Q: The target is the outer membrane chaperone Skp (OmpH) from Sutterellaceae.

Target sequence: MLKKLALASVLSLAMMAQSALADTKIGVVNPDRILRESAAAQSAQVKLEKEFASREKSLSVSAKALKADVEKYQKRASKMSNTERMAEERKLADRERSLQRRERELREDLNRRRNEELQSILMRSNEIIRDIARKGKYDLIVQEAVYVGPNVDITDQVIKALGK

Starting minibinder: MLSDARLISAMKIQVAILGWARPGGPGARRRLEEYRELAEELREEYADDRRIRADAEDLIRDIDELLDRIDEAEAAA

Predicted complex (target, then binder):
């Protein structure tokens, strides 16, 4: 009886030890929160605001000026000759085409610059995530989960590290 | 008419930048409210021009979504 009880105790301890060694450590990261809440993303947004401010203002000023000149033309067109009207309409049309081109260029440049800044943030985030995973001995980090417990979410750590 | 379409596009660009990452900051609400007021005026002025009206309505919707995000961020603080 005593030998059987001692053997059962040893087997129980061995099973407990094997279970503890088999645990997998999984982390979860939320990329949307990183992009919305990180100081890096906020800094990139401020940079883009400064980079595009003067071009946006210049486009707006030119659009308002063209609107005013179109209205001025409309008020005096009945007093103009056909040749004068055709010349003025050509000038106004040329200015509108120039505004359309400048608008397209501004939009395309914004899209390119946003993608460059996003890519930079994603590269930095991936480096930080890998560092956290190595130091915390994570086996897997996932970006999407149906449920996220409070002890597996590393998003705040990534956001804090991106601020530095 | 066409110049007002360019004005709406310029405002859409600035609103997109203001909302790209974290909304807010000094003067963001004031700038958005100013853009919204102008977009409302353009929507009314061009009620019979479907293209310009739709662009103004899109701008108003984008501004309102961003103002809602700002309100949520301030409530969570």
């Amino acid at each position: 009886m005593l030998k059987k009880l001692a053997l059962a105790s040893v087997l129980s301890l061995a099973m407990m030890a094997q279970s503890a060694l088999a645990d997998t450590k999984i982390g979860v990261v939320n990329p949307d929160r990183i992009l919305r809440e990180s100081a890096a993303a906020q800094s990139a947004q401020v940079k883009l605001e400064k980079e595009f401010a003067s071009r946006e203002k210049s486009l707006s000023v030119s659009a308002k000026a063209l609107k005013a000149d179109v209205e001025k033309y409309q008020k005096r067109a009945s007093k103009m000759s056909n040749t004068e009207r055709m010349a003025e309409e050509r000038k106004l049309a040329d200015r509108e085409r120039s505004l359309q081109r400048r608008e397209r260029e501004l939009r395309e440049d914004l899209n390119r610059r946003r993608n460059e800044e996003l890519q930079s943030i994603l590269m930095r985030s991936n480096e930080i995530i890998r560092d956290i995973a190595r130091k915390g001995k994570y086996d897997l980090i996932v970006q999407e989960a149906v449920y996220v417990g409070p002890n597996v979410d590393i998003t705040d750590q990534v956001i804090k590290a991106l601020g530095k | 008419m066409l110049s007002d379409a360019r004005l709406i596009s310029a405002m859409k660009i600035q609103v997109a930048i203001l909302g790209w990452a974290r909304p807010g900051g000094p003067g963001a609400r004031r700038r958005l409210e100013e853009y919204r007021e102008l977009a409302e005026e353009l929507r009314e002025e061009y009620a019979d021009d479907r293209r310009i009206r739709a662009d103004a309505e899109d701008l108003i919707r984008d501004i309102d979504e961003l103002l809602d995000r700002i309100d949520e961020a301030e409530a969570a603080a």

All structures and binding effects here are computed predictions, not measurements.

What consequence does swapping L to V at binder position 7 have for predicted binding?

A: Essentially none, so the starting design remains the current lead. L7, in the binder's first helix, rests against target S60 and K64, while the shorter valine only grazes S60 and A63. Leucine's extra reach seems dispensable.

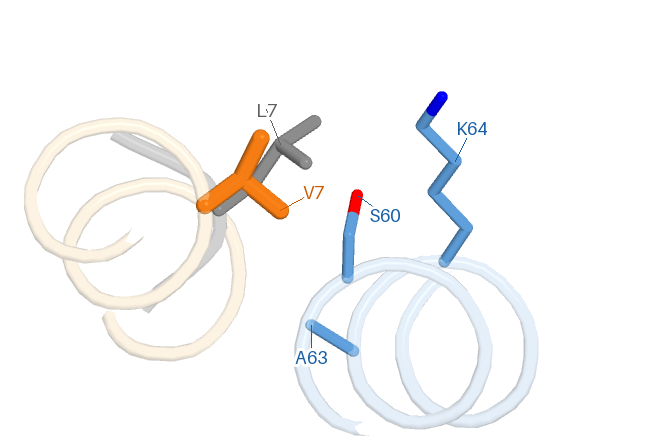
L to V at position 7, with the old side chain gray, the new one orange, and target S60, A63 and K64 blue. Here and below, any dashes link polar atoms that lie close in one sampled model; the text goes by what most predictions agree on, which may be fewer bonds.

Q: What does combining L to V at position 7 with A to I at position 10 do to modelled affinity?

A: It raises it greatly, making this the current lead. Binder A10 touches only target L59, whereas I10 also reaches S60 and E103. Binder V7 settles against target A63, and binder Q14 gains a hydrogen bond to target E56. Since valine alone changes little, isoleucine probably drives the gain by filling space that alanine leaves empty.

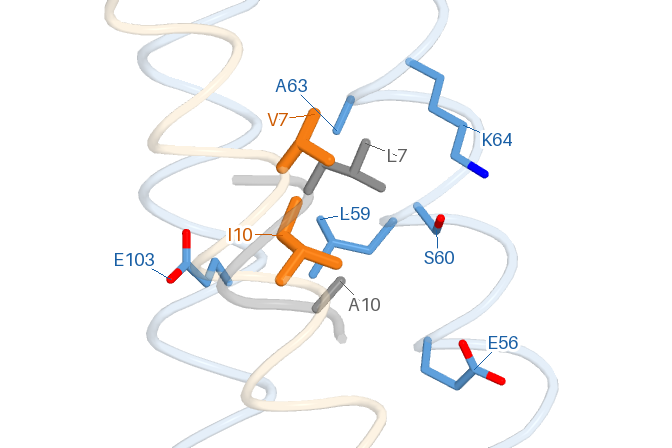
A to I at position 10 and L to V at position 7, with target L59, S60, A63 and E103.

Q: Is L to V at position 18 expected to weaken binding relative to the current lead?

A: Yes, the predicted binding is much weaker, and leucine stays. Both residues hydrogen-bond through their backbone to target Q45, but valine loses leucine's contact with target E49. That alone hardly explains so large a drop.

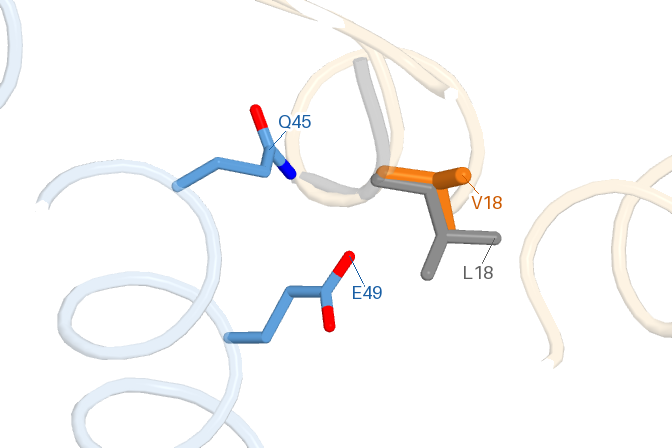
L to V at position 18, beside target Q45 and E49.

Q: How does I to Y at position 10 affect predicted binding?

A: It becomes far weaker, so I10 is kept. Isoleucine fits among target L59, S60 and E103, while the tyrosine variant cannot be placed reliably on the target. The ring may be too bulky for that space.

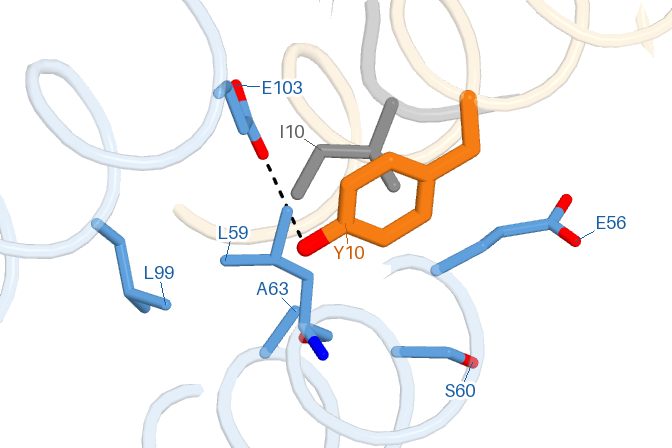
I to Y at position 10, among target L59, S60, A63 and E103.

Q: What do R to T at position 6 and I to H at position 17 do to computed affinity?

A: They reduce it sharply, and neither is retained. Binder R6 forms salt bridges with target E96 and E103, and binder I17 lies against target E49, F52, E56 and L110. The variant has no dependable bound arrangement. Losing the positive charge or putting a polar ring beside hydrophobic residues could each be responsible.

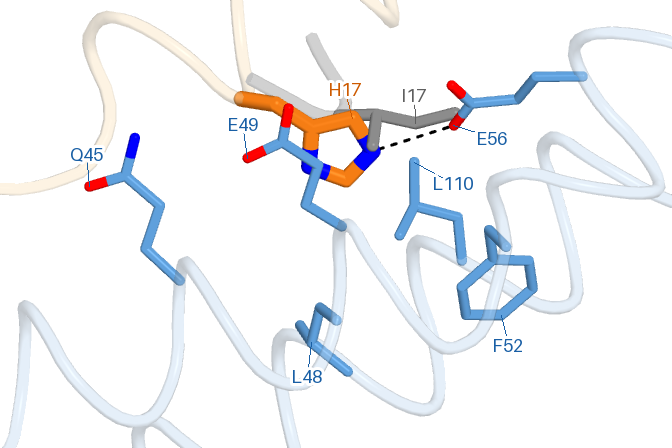
I to H at position 17, with target E49, F52, E56 and L110.

Q: Is poorer binding expected with M to Y at position 1 plus I to M at position 17?

A: Yes, far poorer binding is predicted, so the current lead stands. Binder M1 touches target Q74, but tyrosine finds no lasting partner. Binder M17 keeps most of isoleucine's contacts but loses target E56, and binder I10 and I13 both lose target E103. Flexible methionine may fit less snugly, though this step cannot separate the swaps.

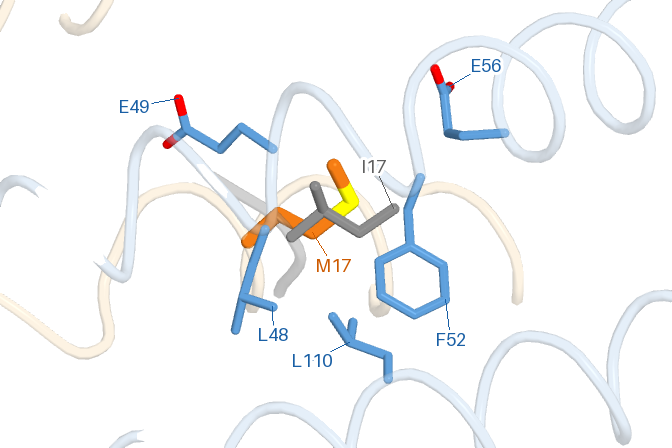
I to M at position 17, with target E49, F52, E56 and L110.

Q: What follows for modelled binding from V to L at position 7 together with L to I at position 18?

A: It is about unchanged, and neither swap carries forward. Binder L7 adds target K64 to valine's contact with A63. Binder I18 keeps the backbone bond to target Q45 but loses E49, just as valine does there, so that contact appears not to be essential.

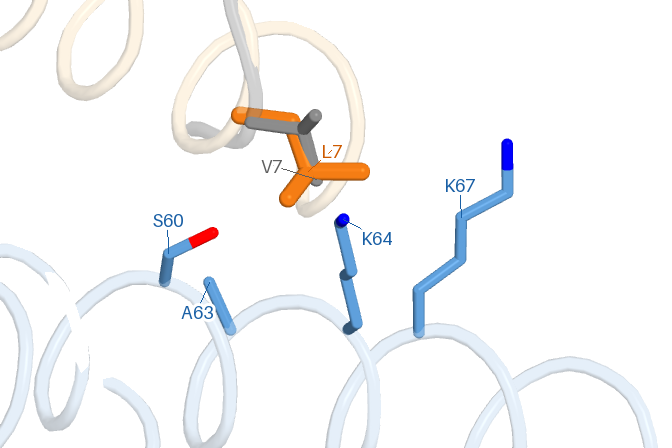
V to L at position 7, near target S60, A63, K64 and K67.

Q: What does Y to N at position 35 do to predicted affinity?

A: It lowers it greatly, so tyrosine stays. Y35, in the binder's second helix, only brushes target E56, and asparagine makes no persistent contact. Binder R22 also loses target Q42. These small changes explain little; perhaps the ring supports the binder's own fold.

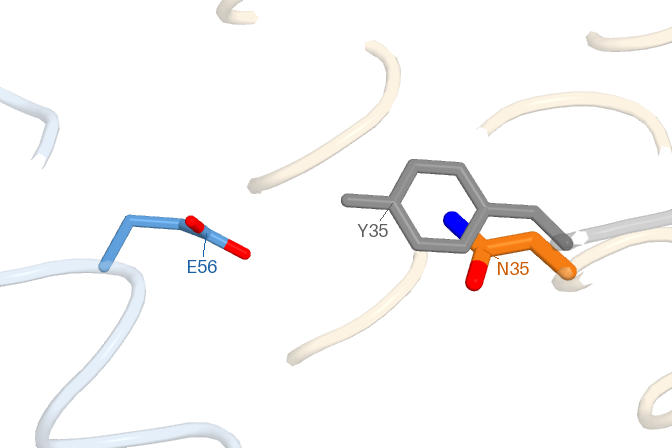
Y to N at position 35, with target E56.

Q: Should A to S at position 21 be expected to weaken binding?

A: Yes, the predicted binding is much weaker, and alanine remains. In the binder's loop, A21 touches target L35, whereas serine hydrogen-bonds to target Q45 and the backbone of A41. Meanwhile binder I10 loses target S60 and E103, and binder I17 loses target F52. The new bonds may come at the cost of how the helix sits.

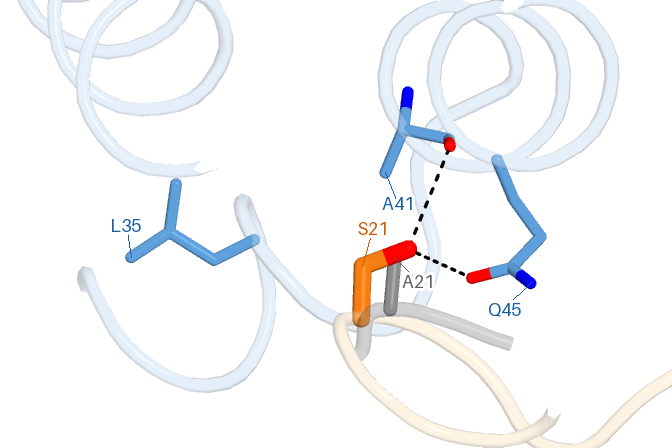
A to S at position 21, near target L35, A41 and Q45.

Q: What consequence does L to E at position 38 have for computed binding?

A: It becomes stronger, and this variant is now the current lead. Leucine, in the binder's second helix, has no stable contact with the target, while glutamate forms a salt bridge with target K64. Binder E45 also pairs with target K67, and binder V7 gains contact with both lysines. Negative charge seems to suit this positive patch.

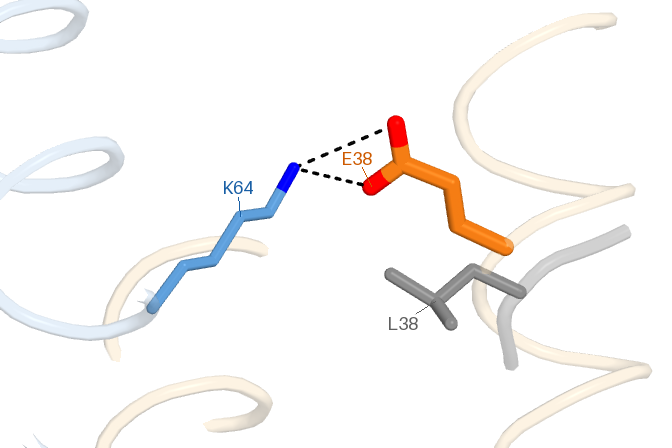
L to E at position 38, with target K64.

Q: What happens to modelled affinity with Q to Y at position 14 and A to N at position 21?

A: It falls steeply, and both are set aside. Binder Y14 still touches target E56 but lacks glutamine's hydrogen bond to it. Binder N21 trades alanine's backbone bond to target Q45 for contact with target R36. Either lost bond could matter, despite new ones forming elsewhere.

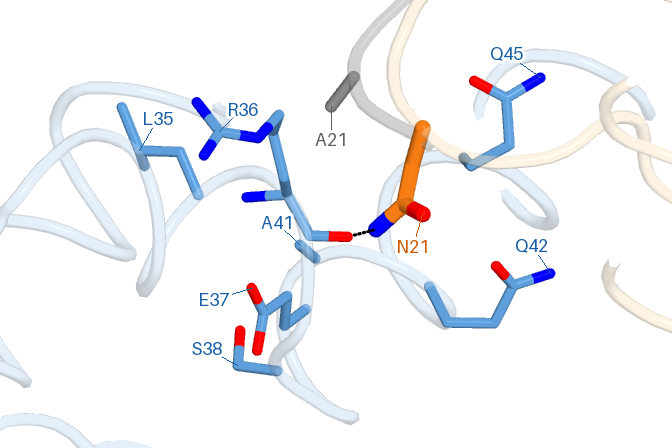
A to N at position 21, with target R36, A41, Q42 and Q45.

Q: Is the variant with L to Y at position 2 expected to bind less well than the current lead?

A: No, its predicted binding is comparable, and the current lead holds. Binder L2 only skims target E96, while tyrosine meets target V70 and L92 and hydrogen-bonds to the backbone of E89. Ordering a loose chain end may cost as much as those contacts provide.

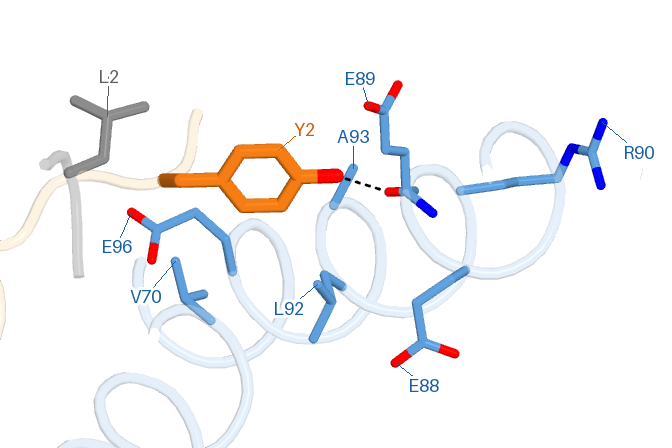
L to Y at position 2, near target V70, E89, L92 and E96.

Q: How does predicted binding respond to R to H at position 22?

A: It hardly moves, so arginine stays. Binder R22 touches target R36, E37 and Q42 and bonds to the backbone of E37. Histidine keeps only Q42, suggesting the other contacts add little.

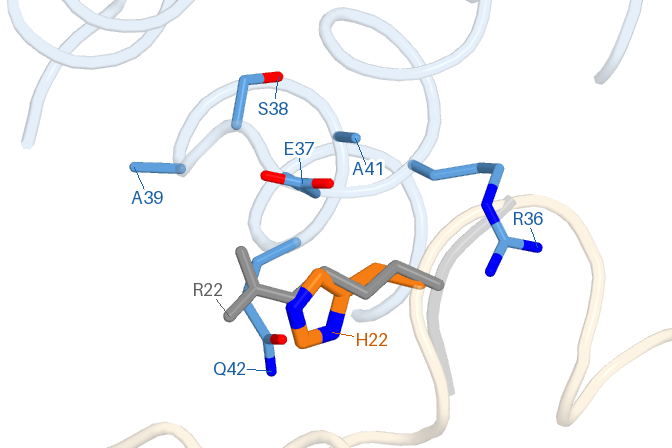
R to H at position 22, beside target R36, E37 and Q42.

Q: What does V to I at position 7 do to computed affinity?

A: It leaves it about the same, and valine is kept. Both side chains lie against target A63, K64 and K67, so the added carbon finds no new partner.

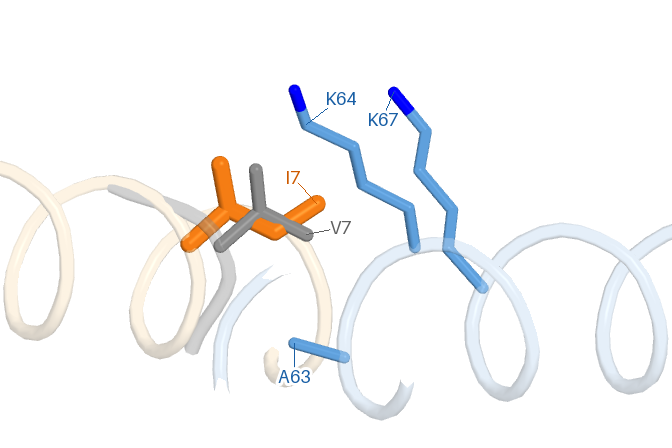
V to I at position 7, with target A63, K64 and K67.

Q: Is a variant with S to H at position 3 and W to I at position 20 expected to bind less well?

A: Yes, its predicted binding is weaker, so neither is adopted. Binder H3 adds target V70 to serine's contacts with L66 and K67. Binder W20 spreads across target A44, Q45, L48, R114, E117 and L118, whereas isoleucine's side chain reaches only L48, L110 and R114. Losing the broad ring is a plausible cause, although histidine may contribute.

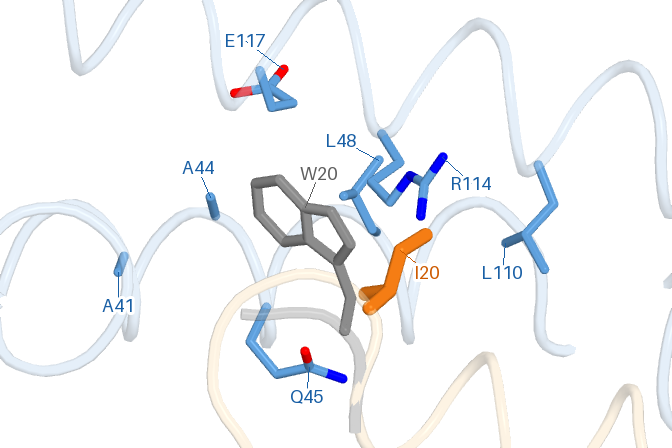
W to I at position 20, among target A44, Q45, L48, L110, R114 and E117.

Q: What effect does D to A at position 4 have on modelled binding?

A: It strengthens it, and this becomes the current lead. Binder D4 sits near target E71, another negative charge. Alanine only grazes target K67, and binder Y46 gains a hydrogen bond to target E71. The benefit probably comes from relieving repulsion.

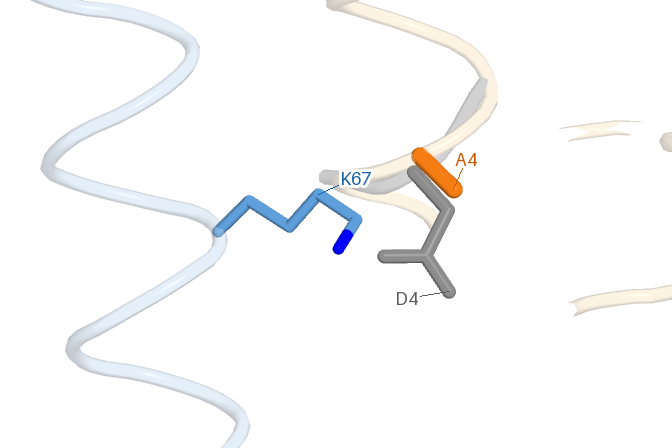
D to A at position 4, with target K67.

Q: What does R to K at position 22 do to predicted affinity?

A: It leaves it roughly unchanged, and arginine is retained. Lysine preserves the charge and the contacts with target R36, E37, A41 and Q42. It hydrogen-bonds to the backbone of target E37, replacing arginine's bonds to Q42 and the backbones of R36 and S38. The exact bonding pattern seems unimportant here.

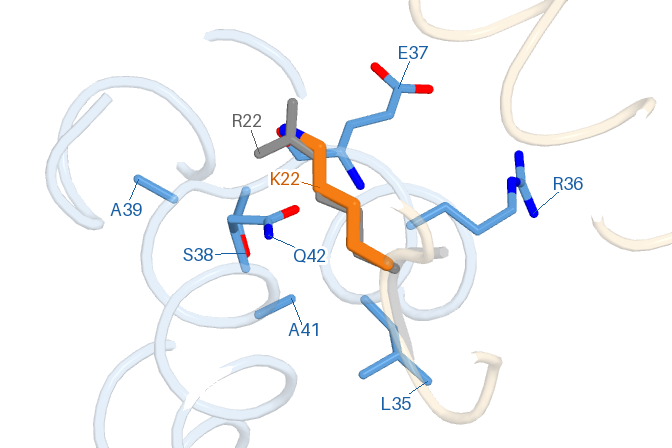
R to K at position 22, near target R36, E37, S38, A41 and Q42.

Q: Which design ranks highest overall?

A: The one carrying D to A at position 4, L to V at position 7, A to I at position 10 and L to E at position 38. It is predicted to bind far better than the start, with a confidently modelled interface.

Its sequence: MLSAARVISIMKIQVAILGWARPGGPGARRRLEEYREEAEELREEYADDRRIRADAEDLIRDIDELLDRIDEAEAAA

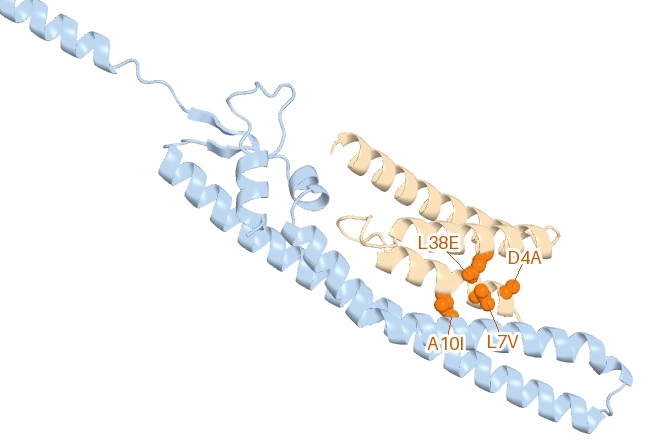
The whole final complex, with the target pale blue, the binder pale orange, and side chains that differ from the start as orange spheres.

Q: What does this target want from a binder?

A: The predictions favor well-fitted hydrophobic side chains along the binder's first helix and following loop: isoleucine at 10 against target L59, and leucine at 18. Paired swaps suggest, less firmly, keeping I17 against target F52 and L110, W20 across target L48 and L118, R6 paired with target E96 and E103, and Q14 bonded to target E56.

They also favor glutamate at 38 facing target K64, neutral alanine at 4 near target E71, alanine at 21 and tyrosine at 35. Binder position 7 accepts leucine, valine or isoleucine, and 22 accepts arginine, lysine or histidine.

They argue against tyrosine at 10, valine at 18, polar side chains at 21, asparagine at 35 and negative charge at 4. Added contacts alone are a poor guide, since fit and charge appear to matter more.